Scientist: What surface of the target, an exonuclease, does this 77-residue minibinder cover? Here are the sequences.

Target: MTREEWLNERKKGIGGSDASAIVGENPYKDNIKLWEEKTGRREAEDISNKPYVKYGTNMEPVLRESFKIKHPEFEVLHEENTIIKHPVYPFLFASLDGILVNKETGEKGILEIKTSEILRSMQKEKWKDSIPPNYYCQILHYLNVTGFSFVKLFAELNYDENYQATKTYTIEKKDVEEDIRYLEKKEIEFWKYVEDDKMPPLILPNL

Starting binder: MSEEDLNNTLSDPEVLRKAFRSALADSAKAGGKEALTADEIVSLILKFYLKNADEGSKVNLKELKAYLRKAAEKKKQ

Predicted starting complex, target first:
């Protein structure tokens, strides 16, 4: 699938990056803005040339290789411009940064790669002991779509003064099943509003 | 750092990946605690990127490899 085809397919459903807007956990986009984009009332912003997005995009293969070295217990599989659809709700889809296979057990998981510039103390606190809520929603979405057992979020956190840290966060599907069901319910409800061309009730975003 | 500088410096992910692998291979030859780690190489790639963004230069494989090799030599001190 070409990059252009991949971008067009993502307009036809709900991807991982959309999940947080649906439940009010996206600091930049509320559910009304997302609904306008999905119904054609608003052009989605093309952020591919923004510095943070471009850096993260170009560094993704390097960070995947770094993860492979740091975590030799996993086989890491990846193919560009792929889409996995939920087996029951095909408008829920995922594009993964990697599929993990535990070499000992055969258990399948998800690799998610993030680069983040930590410009404010609030952002630092969100990454301290947990995953920021917007990325947590993305991970729940991926676990639901794939049915895989776990996620490894590999984050390159870039602080001021040439300081950076890498962190690997683990979420086990079994520990978040209730949150997955809640998200799925909200995504199905949201998509019905899109299909019916009816504006949903606003969900005020968390700051 | 400008969007133009980012484009010129990091326009090809394969250049970045090849430089990373080359630095890892060089580090394997050095061995032990003197070798650059994967995290150190990633950090150096970012530093190279930021240093060259203000100069408007393009990243190419040869220049990035030379930068990483120089950093590896300094670590041996």
């Amino acid at each position: 699938m070409t990059r252009e085809e991949w971008l067009n397919e993502r307009k036809k459903g709900i991807g991982g990056s959309d999940a947080s807007a649906i439940v009010g956990e996206n600091p930049y986009k509320d559910n009304i803005k997302l609904w306008e984009e999905k119904t054609g009332r608003r052009e989605a912003e093309d952020i591919s040339n923004k510095p943070y997005v471009k850096y993260g995009t170009n560094m993704e293969p390097v960070l995947r290789e770094s993860f492979k070295i740091k975590h030799p217990e996993f086989e890491v599989l990846h193919e560009e411009n792929t889409i996995i659809k939920h087996p029951v709700y095909p408008f829920l889809f995922a594009s993964l940064d990697g599929i993990l296979v535990n070499k000992e057990t055969g258990e399948k998981g998800i690799l998610e790669i993030k680069t983040s510039e930590i410009l404010r103390s609030m952002q630092k606190e969100k990454w301290k002991d947990s995953i920021p809520p917007n990325y947590y929603c993305q991970i729940l979405h991926y676990l639901n779509v794939t049915g895989f057992s776990f996620v490894k979020l590999f984050a390159e956190l870039n602080y001021d003064e040439n300081y950076q840290a890498t962190k690997t966060y683990t979420i086990e599907k079994k520990d978040v099943e209730e949150d997955i069901r809640y998200l799925e319910k909200k995504e199905i409800e949201f998509w019905k509003y899109v299909e019916d061309d009816k504006m949903p009730p606003l969900i005020l975003p968390n700051l | 750092m400008s969007e133009e500088d980012l484009n010129n410096t990091l326009s090809d992910p394969e250049v970045l990946r090849k430089a990373f692998r080359s630095a890892l291979a060089d580090s394997a030859k050095a061995g032990g605690k003197e070798a650059l780690t994967a995290d150190e190489i990633v950090s150096l790639i970012l530093k190279f990127y930021l240093k060259n963004a203000d100069e408007g230069s393009k990243v190419n494989l040869k220049e990035l490899k030379a930068y990483l090799r120089k950093a590896a030599e300094k670590k041996k001190q």

Colleague: Mainly a helical stretch of the target from Y55 to K70, mixing hydrophobic and polar side chains, plus neighbouring strands. Binder helices 2 and 3 lie against it. All structures and outcomes here are computational predictions, not experimental measurements. Each round mutates the best design so far, the template, and is compared with it.

Scientist: What does F20N do in helix 2?

Colleague: It ranks far worse. The binder's F20 rests against target V62, E65, S66 and I69, and with asparagine no reliable complex is predicted. A small polar amide probably cannot replace the ring's broad hydrophobic surface.

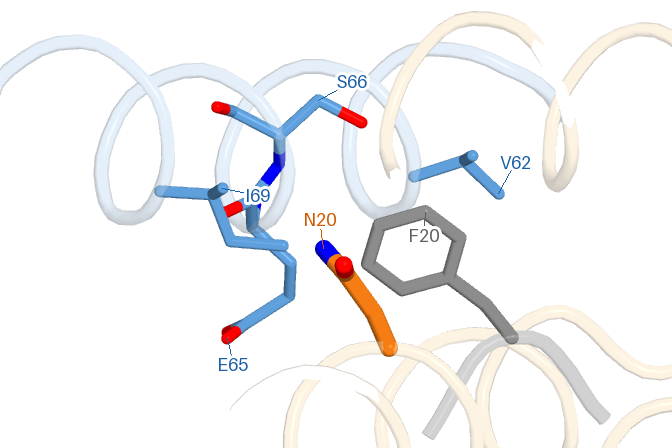
F20N, with the old side chain gray, the new one orange, and target V62, E65, S66 and I69 blue. In every panel, a dashed line is a polar contact in that particular model; some don't hold up in repeat predictions, and the text doesn't count them.

Scientist: And D39Y, in helix 3?

Colleague: Predicted affinity falls sharply. The aspartate forms a salt bridge with target K70 and a hydrogen bond with T166, while the variant has no dependable placement. The bulky ring may not fit here.

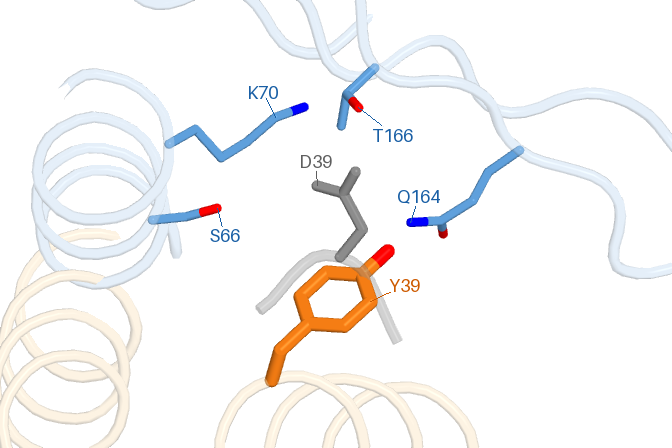
D39Y laid onto the template's pose, with target S66, K70, Q164 and T166.

Scientist: What about N7L, in helix 1?

Colleague: It is predicted to be very harmful. The asparagine has no stable target contact, so the contacts don't explain why leucine leaves the binding mode uncertain.

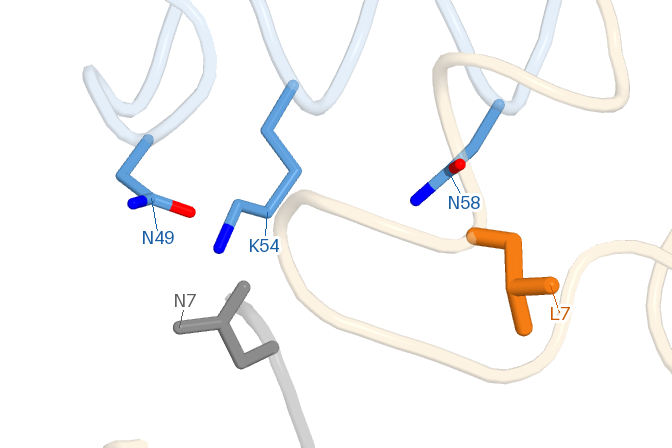
N7L laid onto the template's pose, with target N49, K54 and N58.

Scientist: How does L24N fare in helix 2?

Colleague: It is expected to reduce affinity greatly. The leucine leans on target I69, and the variant cannot be placed with confidence. That isoleucine probably needs a nonpolar partner.

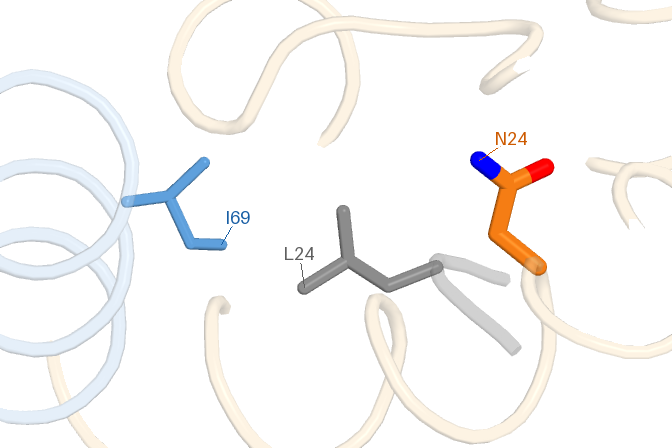
L24N laid onto the template's pose, with target I69.

Scientist: And the loop mutation A35T?

Colleague: It ranks far worse, with no trustworthy pose. The alanine has no lasting hold on the target, so the interface offers no explanation.

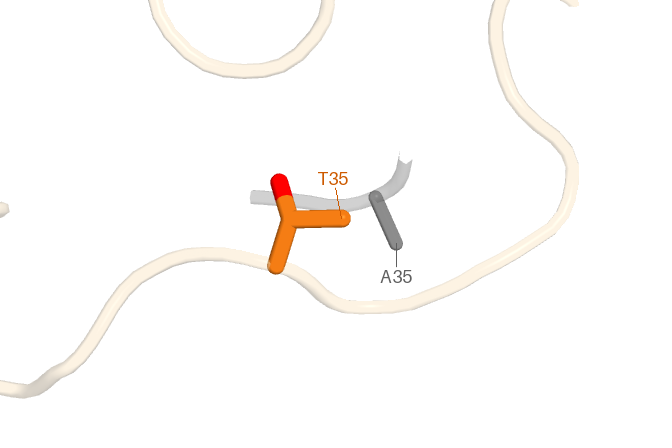
A35T laid onto the template's pose, with no target residue close enough to draw.

Scientist: What happens with E3Y, in helix 1?

Colleague: Predicted affinity falls. The glutamate makes no consistent target contact, and with tyrosine the complex becomes uncertain, for reasons the contacts don't reveal.

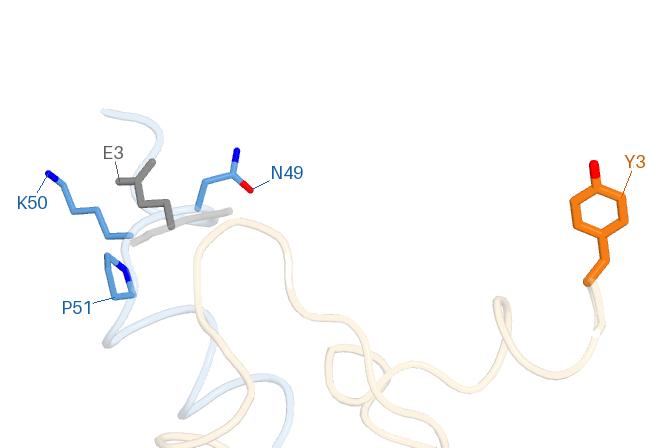
E3Y laid onto the template's pose, with target N49, K50 and P51.

Scientist: Back at position 7, what does N7G do?

Colleague: It is predicted to be harmless, and the starting design remains the template. Neither residue engages the target steadily. Since the side chain seems dispensable, leucine's earlier penalty may come from added bulk or hydrophobicity.

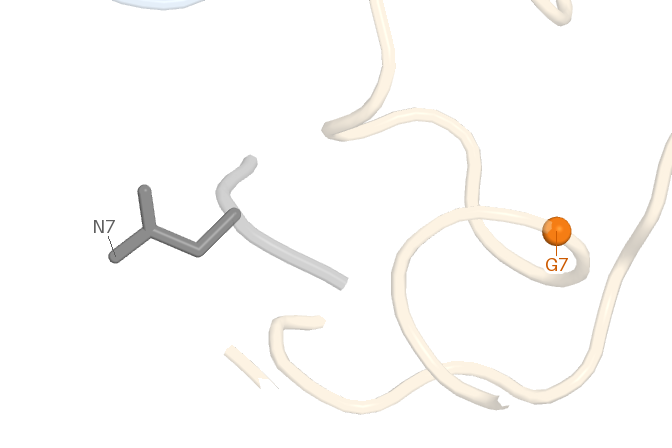
N7G, with the old binder laid onto the new pose and no target residue close enough to draw.

Scientist: And K47S, in helix 3?

Colleague: It ranks about the same and isn't kept. The lysine only grazes target N162, so little seems lost when serine gives up that contact.

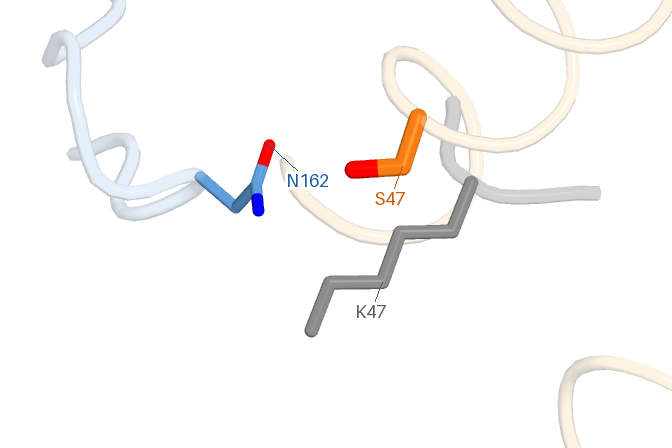
K47S beside target N162.

Scientist: What about S57G, in a loop?

Colleague: Predicted affinity rises sharply, and this becomes the template. The serine has no regular target contact, whereas glycine brushes target K54 and N58. Meanwhile binder L10 loses its backbone hydrogen bond to N58. Such light contacts hardly explain the gain, though glycine allows backbone angles that may help the loop settle.

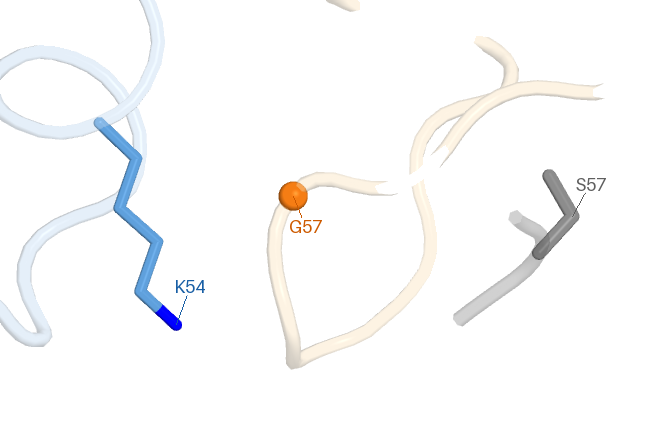
S57G near target K54, with the old binder laid onto the new pose.

Scientist: How does I45A do in helix 3?

Colleague: It is predicted to be very harmful. The isoleucine nestles against target M59, and with alanine no convincing pose emerges. A methyl group is probably too short to maintain that hydrophobic packing.

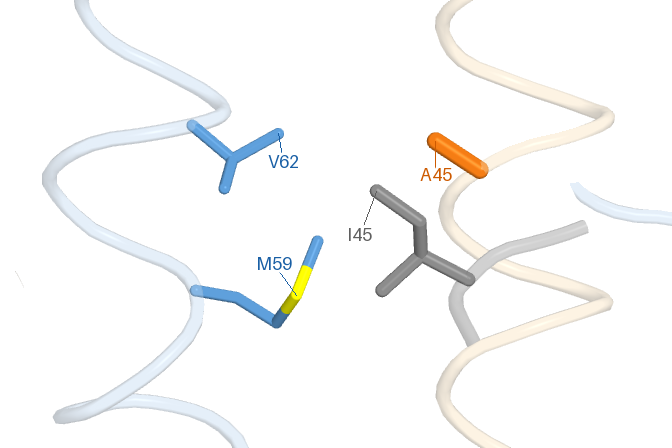
I45A beside target M59 and V62.

Scientist: And E55Q, in a loop?

Colleague: It ranks far worse. The glutamate skims target K54, while glutamine has no steady contact, and binder L10 regains its backbone hydrogen bond to target N58. Losing a negative charge near the lysine could matter, but so faint a contact makes that tentative.

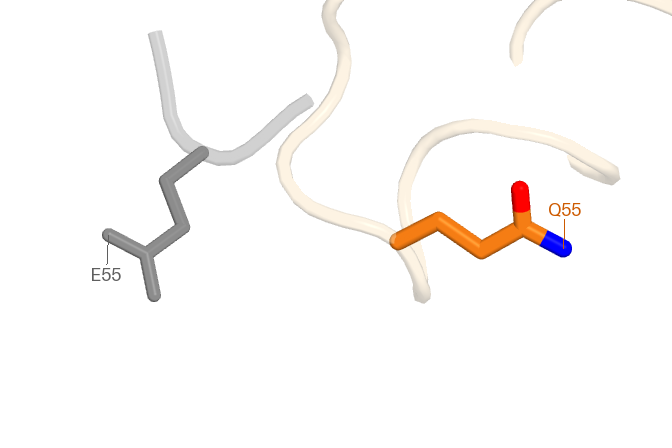
E55Q, with the old binder laid onto the new pose and no target residue close enough to draw.

Scientist: What does P13L do in helix 2?

Colleague: Predicted affinity falls steeply. The proline sits against target N58 and P61, and the leucine variant lacks a reliable pose. Proline's compact ring may both fit this spot and shape the binder's backbone.

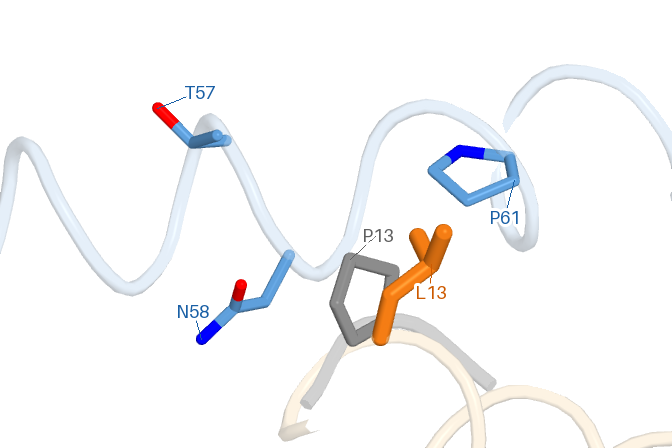
P13L beside target T57, N58 and P61.

Scientist: Returning to position 20, what about F20V?

Colleague: It ranks far worse. The ring's packing across target V62, E65, S66 and I69 gives way to an uncertain complex. With valine and asparagine both disfavored, the position seems to need size as well as nonpolar character.

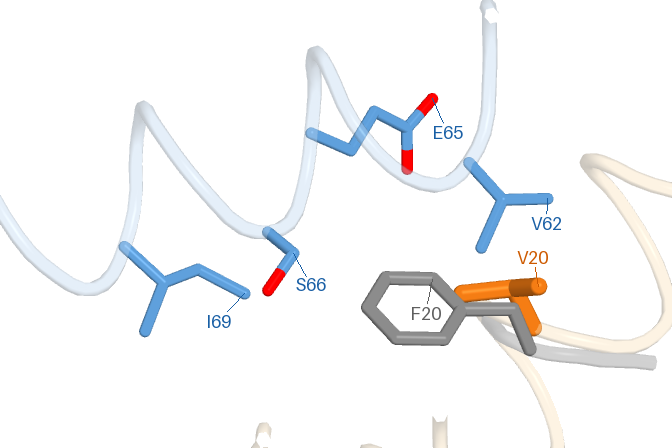
F20V laid onto the template's pose, with target V62, E65, S66 and I69.

Scientist: And R17L, in the same helix?

Colleague: It is expected to enhance affinity greatly, and joins S57G in the template. The arginine lies against target E65 and forms a salt bridge with it. Leucine still touches E65 and also covers P61 and V62, although binder D39 loses its hydrogen bond to target T166. Burying that hydrophobic patch is probably worth more than a charge pair competing with water.

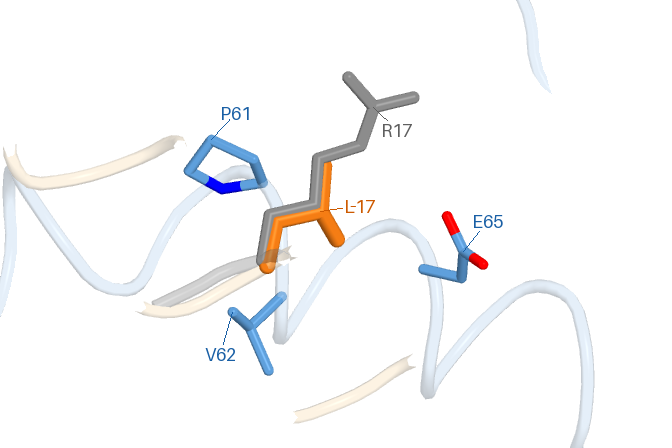
R17L beside target P61, V62 and E65.

Scientist: One turn along, how does R21Y fare?

Colleague: Predicted affinity hardly moves, so the template keeps arginine. Tyrosine stays against target E65, replacing the salt bridge with a hydrogen bond, and binder S43 gains packing with target Q164. Either kind of polar partner apparently suits E65.

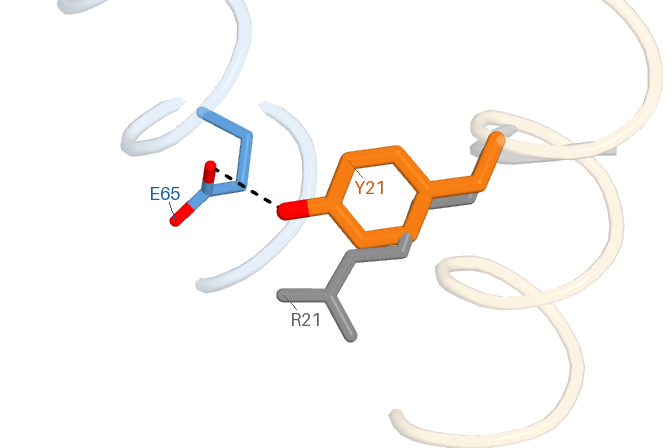
R21Y beside target E65.

Scientist: What about L46R, in helix 3?

Colleague: It ranks better and is carried forward. The leucine contacts target Y55, E156, N158 and Q164. Arginine retains the packing with Y55 and N158, and adds a salt bridge to target E117 and hydrogen bonds to N158 and the backbone of D160. Binder G57 also gains a backbone hydrogen bond to target N58. Arginine's long stem probably does part of leucine's job, while its charged tip reaches polar groups that leucine cannot bond with.

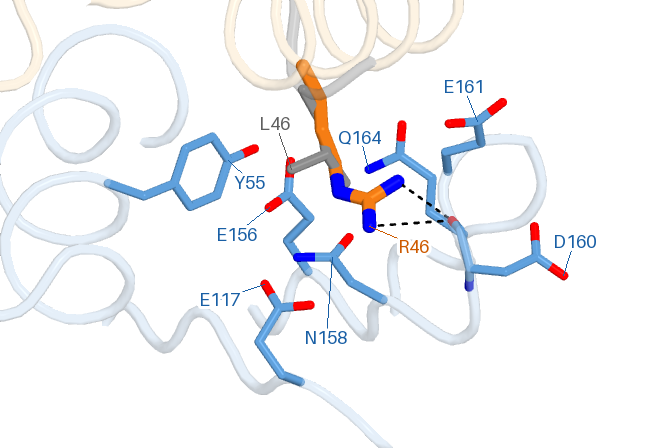
L46R among target Y55, E117, E156, N158, D160, E161 and Q164.

Scientist: And D39V, in that helix?

Colleague: It is predicted to be harmless, but isn't adopted. Valine gives up the salt bridge to target K70 and only lightly meets Q164 and T166, while binder R46 loses its bond to the target's D160 backbone. The K70 bridge thus looks dispensable in this template, which fits bulk being tyrosine's problem earlier.

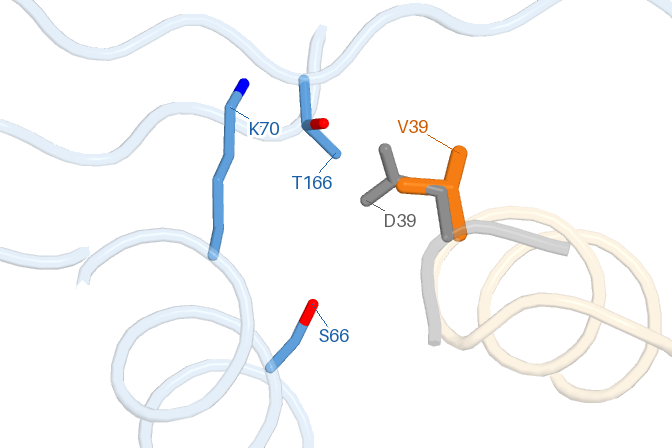
D39V near target S66, K70 and T166.

Scientist: What does D12N do in helix 2?

Colleague: The ranking is essentially unchanged, and the template stays. Both residues make only glancing contact with target N58, and binder E55 gains a backbone hydrogen bond to target K54. The charge at position 12 seems unimportant.

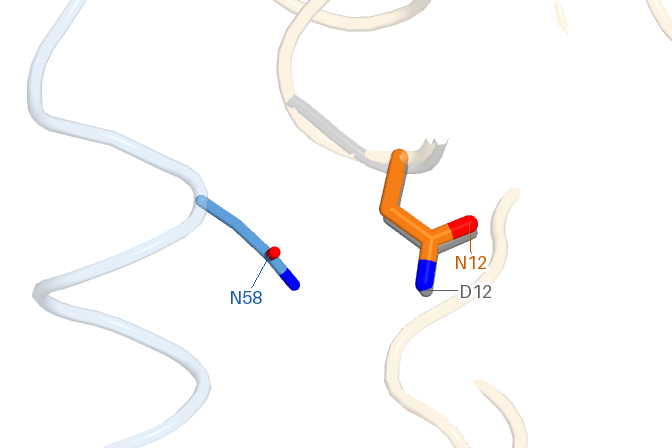
D12N beside target N58.

Scientist: Which design comes out best overall?

Colleague: The one carrying R17L, L46R and S57G, which ranks far better than the start and has a confidently predicted interface. Its sequence is: MSEEDLNNTLSDPEVLLKAFRSALADSAKAGGKEALTADEIVSLIRKFYLKNADEGGKVNLKELKAYLRKAAEKKKQ

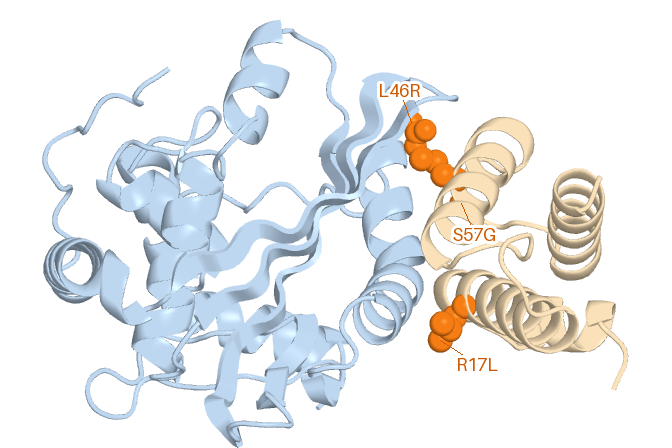
The final complex, with the target pale blue, the binder pale orange, and the changes R17L, L46R and S57G as orange spheres.

Scientist: So what does this target want from a binder?

Colleague: The predictions favor hydrophobic coverage of its helical stretch. On binder helix 2, that means compact P13 against target N58 and P61, leucine at 17 over target P61 and V62, a large ring at 20, and L24 against target I69. On helix 3, it means a side chain like I45, large enough to reach target M59.

Around that core, they favor arginine at binder position 46, reaching target E117, N158 and D160, and a binder loop with glycine at 57 and glutamate at 55. Binder positions 12, 21 and 47 tolerate the mutations tried, and 39 accepts valine.

They argue against shrinking binder positions 20 or 45, putting a small polar residue at 20 or 24, leucine at 13, and tyrosine at 39. Positions without steady target contacts also deserve caution, since E3Y, N7L and A35T are all predicted to be harmful.